Predicted effects of mutations in a minibinder against a heme-binding protein

The target was a heme-binding protein from Pseudomonadota, and the sequence used may be one domain of it.

Target sequence: MTNKLKQFAIGVSTLSLWALSTPAFAQDFPTQKVLPLELSTQAAMAAIKKCHDDGFKVSVAIVDQSGLLKVQLKADGAGPHTLDSSRRKAYTANSLRDSTHKYAVLVTQKPELQSLTRLNENILLLGGGFPIKIGGEVVGGIGVGGAPGIEFDEVCASAALKVLKADDKFEKK

Starting binder, the first parent sequence: SREERYERMKRYMREVSDEMDGMNNAEQVKAMAEVIERLKARLKEVKEDKDLDEEEREFEAENVERLIYSTEQSMLEYQ

This is the structural model for those sequences.
Amino acid sequence: MTNKLKQFAIGVSTLSLWALSTPAFAQDFPTQKVLPLELSTQAAMAAIKKCHDDGFKVSVAIVDQSGLLKVQLKADGAGPHTLDSSRRKAYTANSLRDSTHKYAVLVTQKPELQSLTRLNENILLLGGGFPIKIGGEVVGGIGVGGAPGIEFDEVCASAALKVLKADDKFEKK
Amino acid sequence: SREERYERMKRYMREVSDEMDGMNNAEQVKAMAEVIERLKARLKEVKEDKDLDEEEREFEAENVERLIYSTEQSMLEYQ
């Protein structure tokens, strides 16, 4: 009877369609905010200007979330060593997700953490570095070097964070 | 206040920066070491100053201690 074969074929087709309709387990890939170049350049210049107005000549570096240099500026008369130091402060703050000063203090208080100073050649645990946080997300880092005190480097970095509309409420002692 | 302490520190360190203007890195490190020694002498003077009351003495000592620390940290940048 052709109807029994048709019902059997329908049953096999519905099992095949039923098996194909089983939802696959999928995960969305994570996304991340990207620092825009133009705003980052304006922020870096704001840090240069803040330090200049305070009487200090500095270098400023901004790195992206991967720790790669995005912007670096050296004020006229800033020491050449501040190119390396500002970049490494920015890298460190992005990588460790907190101020470089906080980690410098932490390593002093907990000698078992001394290995943090030597994780790789880009780490520098000196004040003047902040993570760039946008809506709670670390999207990069900033570093300032060359003022005759880490507190003054940090004030200049904070001026850049304000331009970026980033979190700038780090402990100031 | 914290703001008064910051402005006092900034004024002093601007003078230090002006002294170092035009120096090479080795000269700047030496100048910073000399500043640290001056600040240590000032810290001793503040701690022994009987004309300051205890609150004033603690405030000024803290200001000088912060300048010493800040200058020491800046010297590490030259390494």
């Amino acid at each position: 009877m052709t109807n029994k074969l048709k019902q059997f074929a329908i049953g096999v087709s519905t099992l095949s369609l039923w098996a194909l309709s089983t939802p696959a387990f999928a995960q969305d890939f994570p996304t991340q905010k990207v620092l825009p170049l133009e705003l980052s350049t304006q922020a870096a210049m704001a840090a240069i200007k803040k330090c200049h107005d305070d009487g200090f000549k500095v270098s400023v570096a901004i790195v992206d979330q991967s720790g790669l240099l995005k912007v670096q500026l050296k004020a006229d008369g800033a020491g050449p060593h501040t190119l390396d130091s500002s970049r490494r402060k920015a890298y460190t703050a992005n990588s460790l997700r907190d101020s470089t000063h906080k980690y410098a203090v932490l390593v002093t208080q907990k000698p078992e953490l001394q290995s943090l100073t030597r994780l790789n050649e880009n780490i520098l645990l000196l004040g003047g570095g902040f993570p760039i946080k946008i809506g709670g997300e670390v999207v990069g880092g900033i570093g300032v070097g060359g003022a005759p005190g880490i507190e003054f480097d940090e004030v200049c970095a904070s001026a850049a964070l304000k331009v970026l509309k980033a979190d700038d409420k780090f402990e100031k002692k | 206040s914290r703001e008064e302490r910051y402005e006092r520190m900034k004024r002093y360190m601007r003078e230090v920066s002006d002294e170092m203007d035009g120096m090479n890195n080795a000269e700047q490190v030496k100048a910073m070491a000399e500043v640290i020694e001056r600040l240590k002498a000032r810290l001793k003077e503040v701690k022994e100053d009987k004309d300051l009351d205890e609150e004033e003495r603690e405030f000024e000592a803290e200001n000088v201690e912060r300048l010493i620390y800040s200058t020491e940290q800046s010297m590490l940048e030259y390494q």

The structures and outcomes reported here were computed, not measured, and are best read as likely but unverified predictions of a structural model.

1. The first mutant carried E77->T, in helix 3 of the binder. Flag on E77->T: possible affinity loss, predicted to be large. In the parent sequence, E77 formed a salt bridge with the target's K89, hydrogen-bonded to S85 and to the backbone of G146, and lay against H81, S85 and G145. With T77 the model gave no reliable placement, so no new contacts could be read. Threonine is shorter and uncharged, so it could not have replaced the salt bridge, which probably contributed to the loss. E77 was kept.

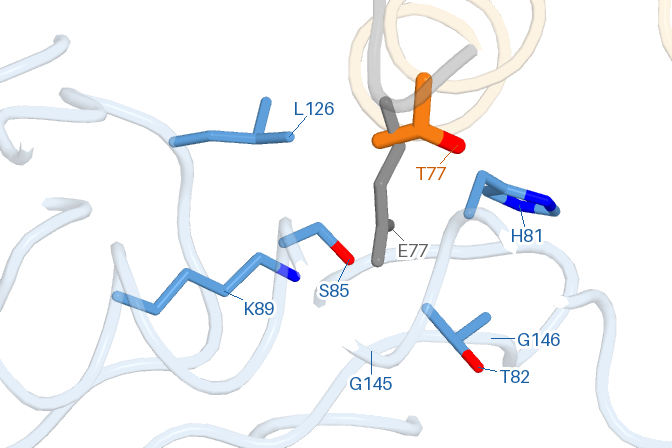
Close-up of E77->T, with the old side chain in gray, the new one in orange and target residues H81, T82, S85, K89, L126, G145 and G146 in blue. Only one of the repeated predictions is pictured each time, with dashes for its possible hydrogen bonds; some don't hold up in repeat predictions, and the text doesn't count them.

2. The next mutant carried R14->H, in helix 1. Set against the parent sequence, its predicted binding to the target was inferior. The R14 side chain had hydrogen-bonded to the backbone of the target's D53 and D54 and rested on D54 and G55. H14 kept only the contact with G55. The smaller side chain, with a weaker positive charge at best, was probably less suited to this acidic stretch. R14 was retained.

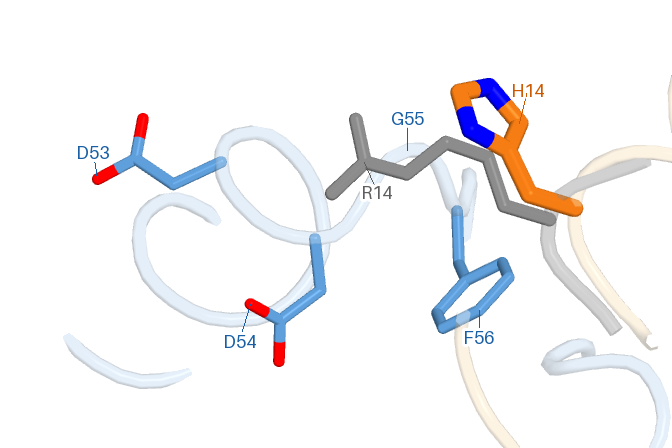
Close-up of R14->H beside target residues D53, D54, G55 and F56.

3. This mutant carried M9->K, in helix 1. With K9 in place, binding to the target was predicted to increase relative to the parent sequence. M9 had only lain against the target's E151. K9 contacted both E151 and F152 and formed a salt bridge with E151, while the binder's R66 gave up its own salt bridge to that residue. Placing a positive charge beside an acidic residue is the likely source of the gain. The mutant became the new parent sequence.

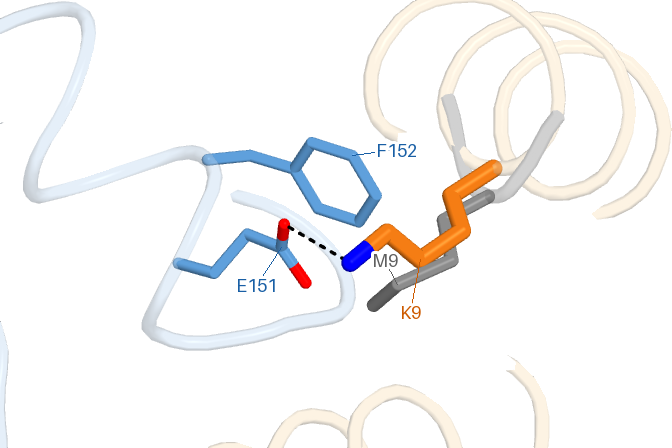
Close-up of M9->K beside target residues E151 and F152.

4. D21->S changed a loop residue of the binder. Under this mutation, interaction with the target was predicted to be strongly disfavoured. D21 had formed a salt bridge with the target's K57, whereas S21 made no lasting contact. Nearby, S17 lost its contact with F56 and R14 its contact with D54. Serine carries no charge to pair with the lysine, which plausibly explains at least part of the loss. D21 stayed.

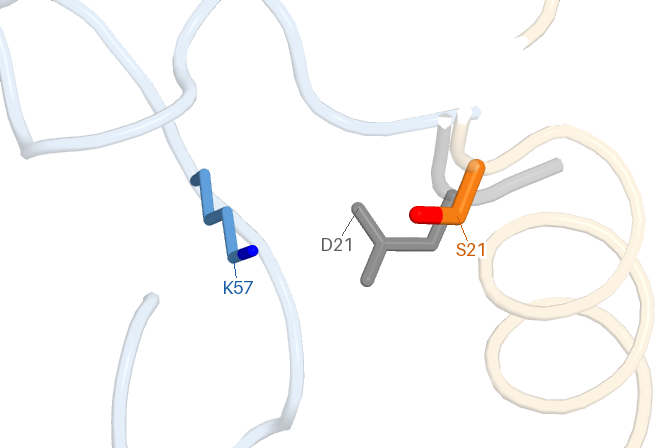
Close-up of D21->S beside target residue K57.

5. Y78->N was made near the end of helix 3. Compared with the parent sequence, this mutant was predicted to bind much more weakly. Y78 had stacked its bulk against the target's H81; N78 hydrogen-bonded to the same histidine instead. The lost aromatic surface may have mattered more than the new polar contact, although one exchanged contact does not account clearly for so large an effect. Y78 was restored.

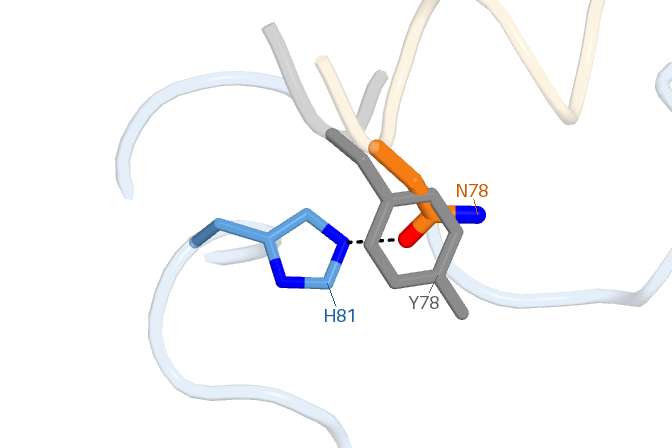
Close-up of Y78->N beside target residue H81.

6. R14->E returned to the helix 1 position already tested with histidine. Flag on R14->E: possible affinity loss, again predicted to be large. R14 hydrogen-bonded to the backbone of the target's D53 and D54 and touched D54 and G55. No trustworthy pose was obtained for E14, so its contacts are unknown. Glutamate would have brought a negative charge towards two aspartates, and repulsion is a reasonable explanation. The parent sequence was unchanged.

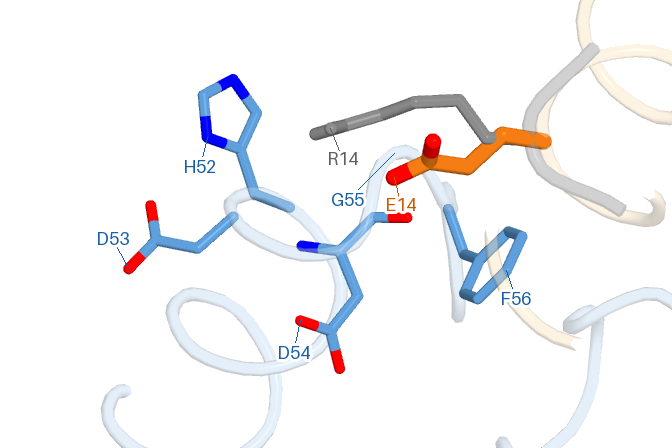
Close-up of R14->E beside target residues H52, D53, D54, G55 and F56.

7. Three mutations were combined: Y6->R and K9->R in helix 1, and T71->S in helix 3. Set against the parent sequence, the mutant was predicted to be inferior. Y6 had packed against the target's F152 and V155 and hydrogen-bonded to D54; R6 only grazed V155. R9 kept the salt bridge with E151 but not the packing on E151 and F152. S71, like T71, made only slight contact with P148 and G149. Loss of the aromatic ring at position 6 is a plausible contributor, but the mutations were not separated. None was kept.

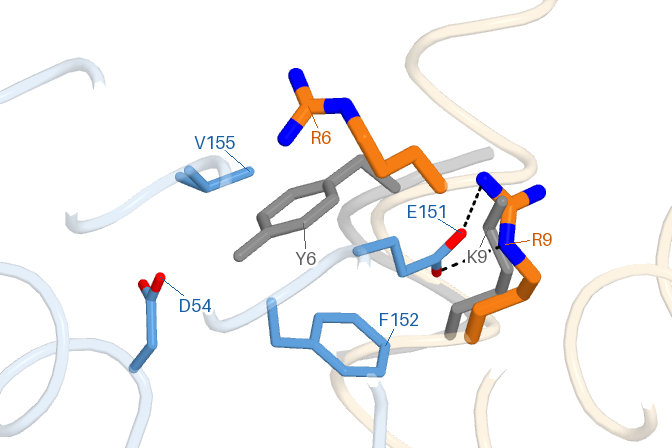
Close-up of Y6->R and K9->R beside target residues D54, E151, F152 and V155.

8. T71->Y, L76->W and E77->L were introduced together in helix 3. Once they were considered, binding was expected to decrease greatly relative to the parent sequence. T71 had made only marginal contact with the target's P148 and G149, L76 had packed on L126, and E77 had held its salt bridge with K89 and hydrogen bond to S85. The mutant had no dependable pose, so the new side chains' contacts cannot be described. Leucine cannot pair with K89, but the share of each mutation remains unknown. All three were dropped.

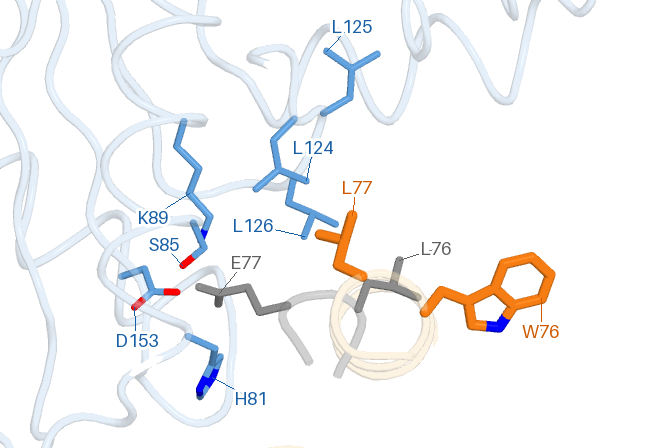
Close-up of L76->W and E77->L, with the mutant laid onto the earlier design's pose, beside target residues H81, S85, K89, L124, L125, L126 and D153.

9. This mutant combined M13->V in helix 1, M32->Y in helix 2 and S74->V in helix 3. Under these mutations, interaction with the target was predicted to be strongly disfavoured. V13 still touched F56, P148 and F152 of the target, as M13 had. Y32 had a weaker contact with P148 than M32, while V74 touched both P148 and G149. Elsewhere, D21 lost its salt bridge with K57. That lost charge pairing may have contributed, but the contacts do not show which mutation was responsible. The parent sequence stood.

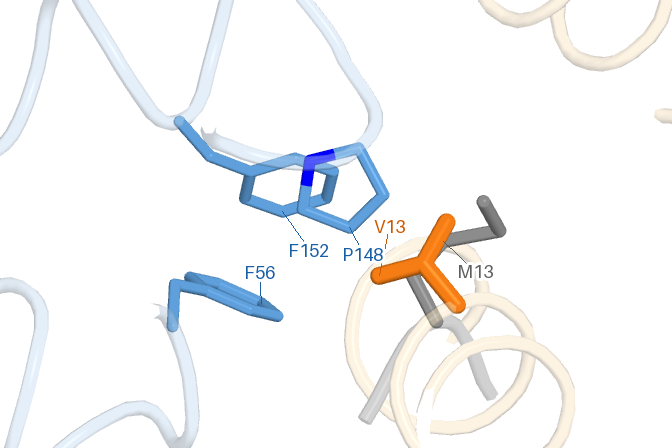
Close-up of M13->V beside target residues F56, P148 and F152.

10. R2->I and R14->K in helix 1 were joined by E77->R in helix 3. Compared with the parent sequence, the mutant was predicted to bind much more weakly. R2 had only brushed the target's K172, R14 had hydrogen-bonded to the backbone of D53 and D54, and E77 had paired with K89. The model settled on no credible pose. R77 would have put a positive charge near K89 in place of a negative one, a likely problem, though the other two mutations cannot be cleared. All were discarded.

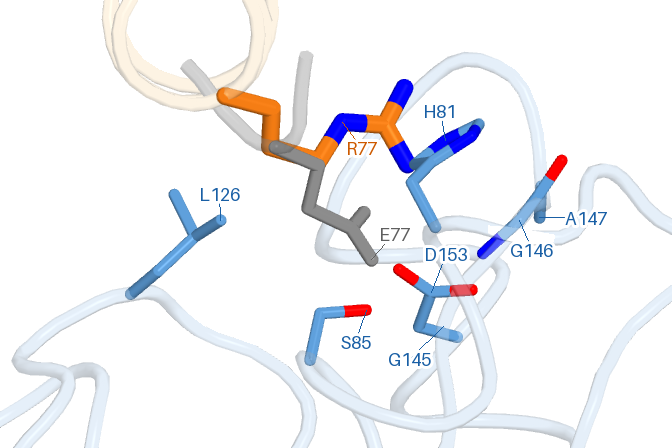
Close-up of E77->R beside target residues H81, S85, L126, G145, G146, A147 and D153.

11. R14->K in helix 1 was combined with Y69->F and T71->N in helix 3. Flag on this mutant: possible affinity loss by prediction. K14 kept contact with the target's G55 but lost the hydrogen bonds to the backbone of D53 and D54. F69 no longer hydrogen-bonded to H101 and instead packed on A104, V105 and I150. N71 touched P148 only lightly. The lost polar contacts at positions 14 and 69 may have outweighed the added packing, but their separate effects are unresolved. The parent sequence was retained.

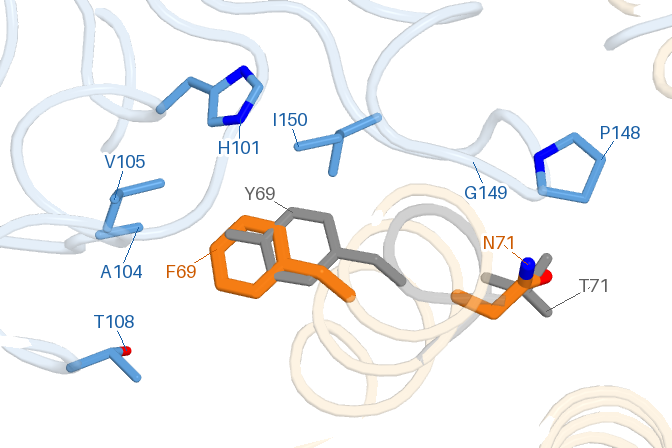
Close-up of Y69->F and T71->N beside target residues H101, A104, V105, T108, P148, G149 and I150.

12. T71->V was tested alone in helix 3. Set against the parent sequence, its predicted binding was superior. Both T71 and V71 made only slight contact with the target's P148 and G149. Elsewhere, S74 gained a side-chain hydrogen bond to the backbone of P148, while Y69 lost its hydrogen bond to H101. These contacts do not clearly explain the gain. V71 was carried forward in a new parent sequence.

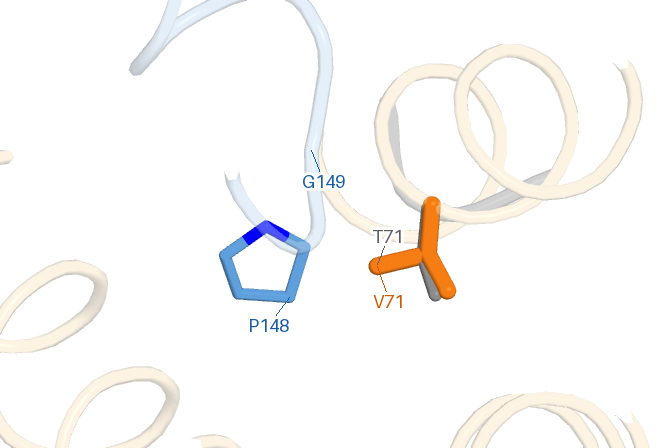
Close-up of T71->V beside target residues P148 and G149.

13. The next mutant carried Y6->W in helix 1, M32->L in helix 2 and Y69->D in helix 3. Once these were considered, binding was expected to increase relative to the parent sequence. Y6 had packed on the target's F152 and V155; W6 covered these and also E151, K172 and K173. L32 kept the contact with P148, whereas D69 only skimmed H101, on which Y69 had packed. The larger aromatic surface at position 6 is a likely contributor, but the gain belongs to the combination. All three mutations entered the parent sequence.

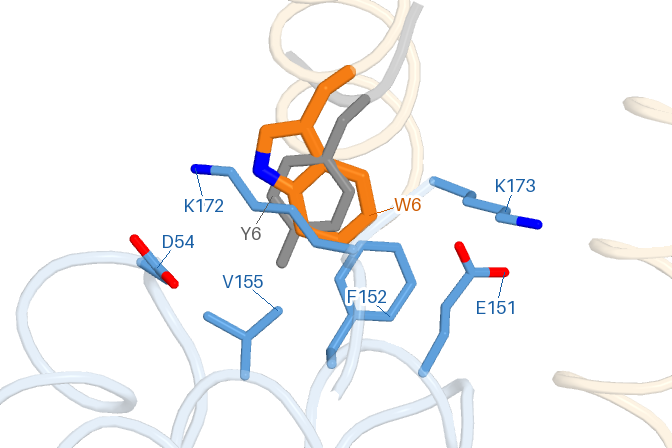
Close-up of Y6->W beside target residues D54, E151, F152, V155, K172 and K173.

14. K9->R was now tested alone in helix 1. Under this mutation, interaction with the target was predicted to be essentially unaffected. K9 had packed on the target's E151 and F152, formed a salt bridge with E151 and hydrogen-bonded to the backbone of K173. R9 lost the packing but kept the other two interactions. The conserved positive charge probably explains the similar result. K9 remained in the parent sequence.

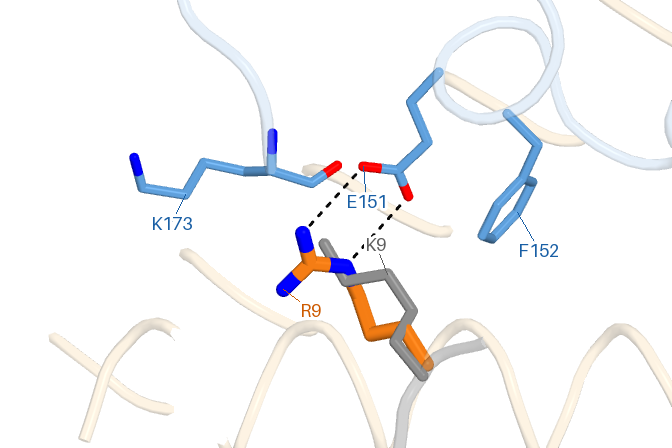
Close-up of K9->R beside target residues E151, F152 and K173.

15. R14->G removed the side chain at position 14 of helix 1. Compared with the parent sequence, this mutant was predicted to bind about equally well. In this parent, R14 no longer hydrogen-bonded to the backbone of the target's D53 and D54; it only packed on G55. G14 made slight contact with F56. With so little contact left to lose, a small effect is understandable. R14 was kept.

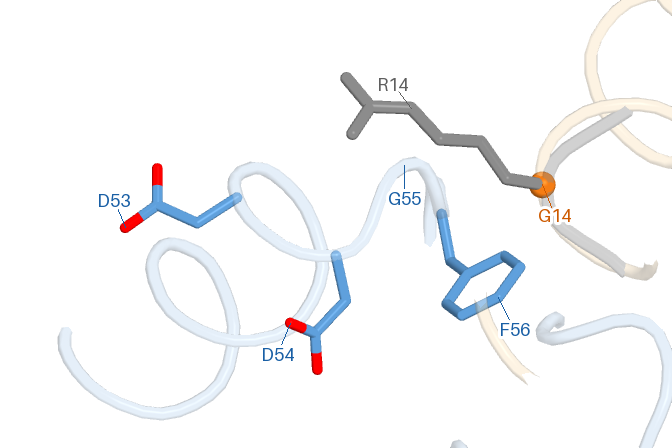
Close-up of R14->G beside target residues D53, D54, G55 and F56.

16. M13->L in helix 1 was combined with L76->M and E77->W in helix 3. Flag on this mutant: possible affinity loss, predicted to be large. L13 preserved the contacts with the target's F56, P148 and F152, while M76 touched L126 less firmly than L76. W77 packed widely, on H81, D84, S85, R88, L124 and L126, but could not form the salt bridge that E77 had made with K89. Losing that charge pair probably hurt, although the mutations were not tested separately. The parent sequence was unchanged.

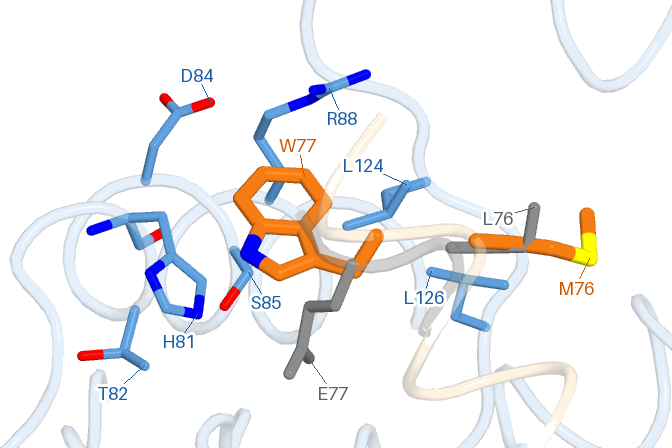
Close-up of L76->M and E77->W beside target residues H81, T82, D84, S85, R88, L124 and L126.

17. K9->N in helix 1 was combined with D69->T and Y78->N in helix 3. Set against the parent sequence, the mutant's predicted binding was indistinguishable. N9 barely reached the target's E151 and F152 and lost the salt bridge with E151, but the binder's R66 formed one with that residue instead. T69 made no lasting contact, and N78 exchanged packing on H81 for a hydrogen bond. The replacement salt bridge may have offset the loss at position 9. The parent sequence was kept.

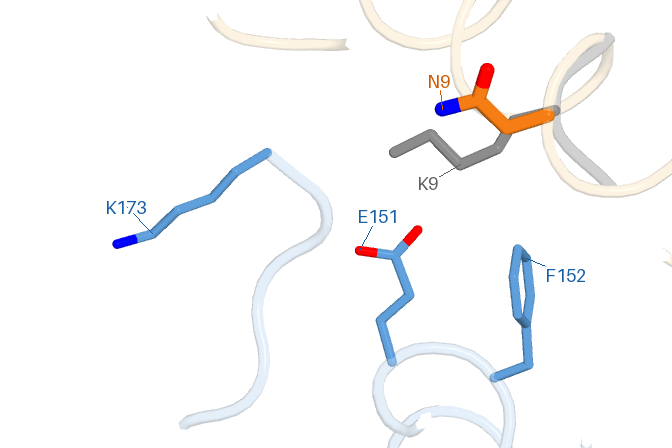
Close-up of K9->N beside target residues E151, F152 and K173.

The best design was therefore the parent sequence established by the thirteenth mutant. It differed from the start by Y6->W, M9->K, M32->L, Y69->D and T71->V, and was predicted to bind far better.

Final binder: SREERWERKKRYMREVSDEMDGMNNAEQVKALAEVIERLKARLKEVKEDKDLDEEEREFEAENVERLIDSVEQSMLEYQ

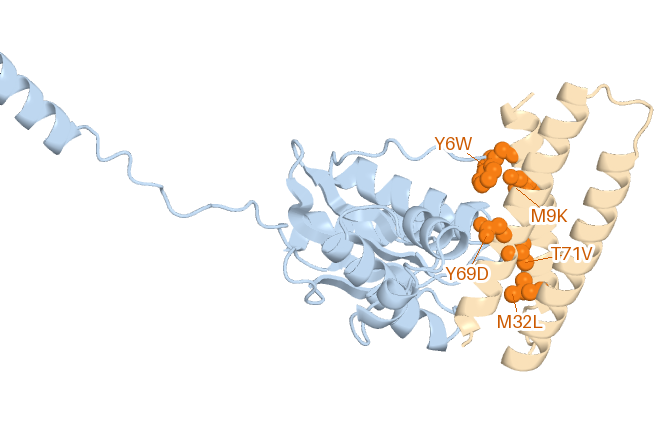
The whole final complex, with the target in pale blue, the binder in pale orange and the side chains that differ from the start as orange spheres.

What this target wants from a binder

The predictions favored charges that complement the target's. Position 77 called most consistently for glutamate, facing K89 and S85: threonine alone was costly, and leucine, arginine and tryptophan all appeared in mutants with large predicted losses. Position 21 favored aspartate opposite K57. Position 9 favored lysine or arginine near E151; asparagine was tolerated only in a combination where R66 took over the salt bridge.

Position 6 appeared to suit a broad aromatic side chain against F152 and V155, with tryptophan also reaching K172 and K173, though its benefit was never isolated. Position 71 favored valine over threonine for reasons the contacts left open. Hydrophobic residues at 13, 32 and 76 lined F56, P148 and L126, but their individual importance was not established.

Two positions depended on context. At 14, histidine and glutamate were unfavorable in earlier parents, yet glycine was neutral in the final one; an acidic residue near D53 and D54 is still best avoided. At 78, asparagine was costly alone but tolerated later alongside other mutations, so tyrosine is the cautious choice. Above all, the predictions advise against giving up the charge pairs with K89 and K57, even for extra packing.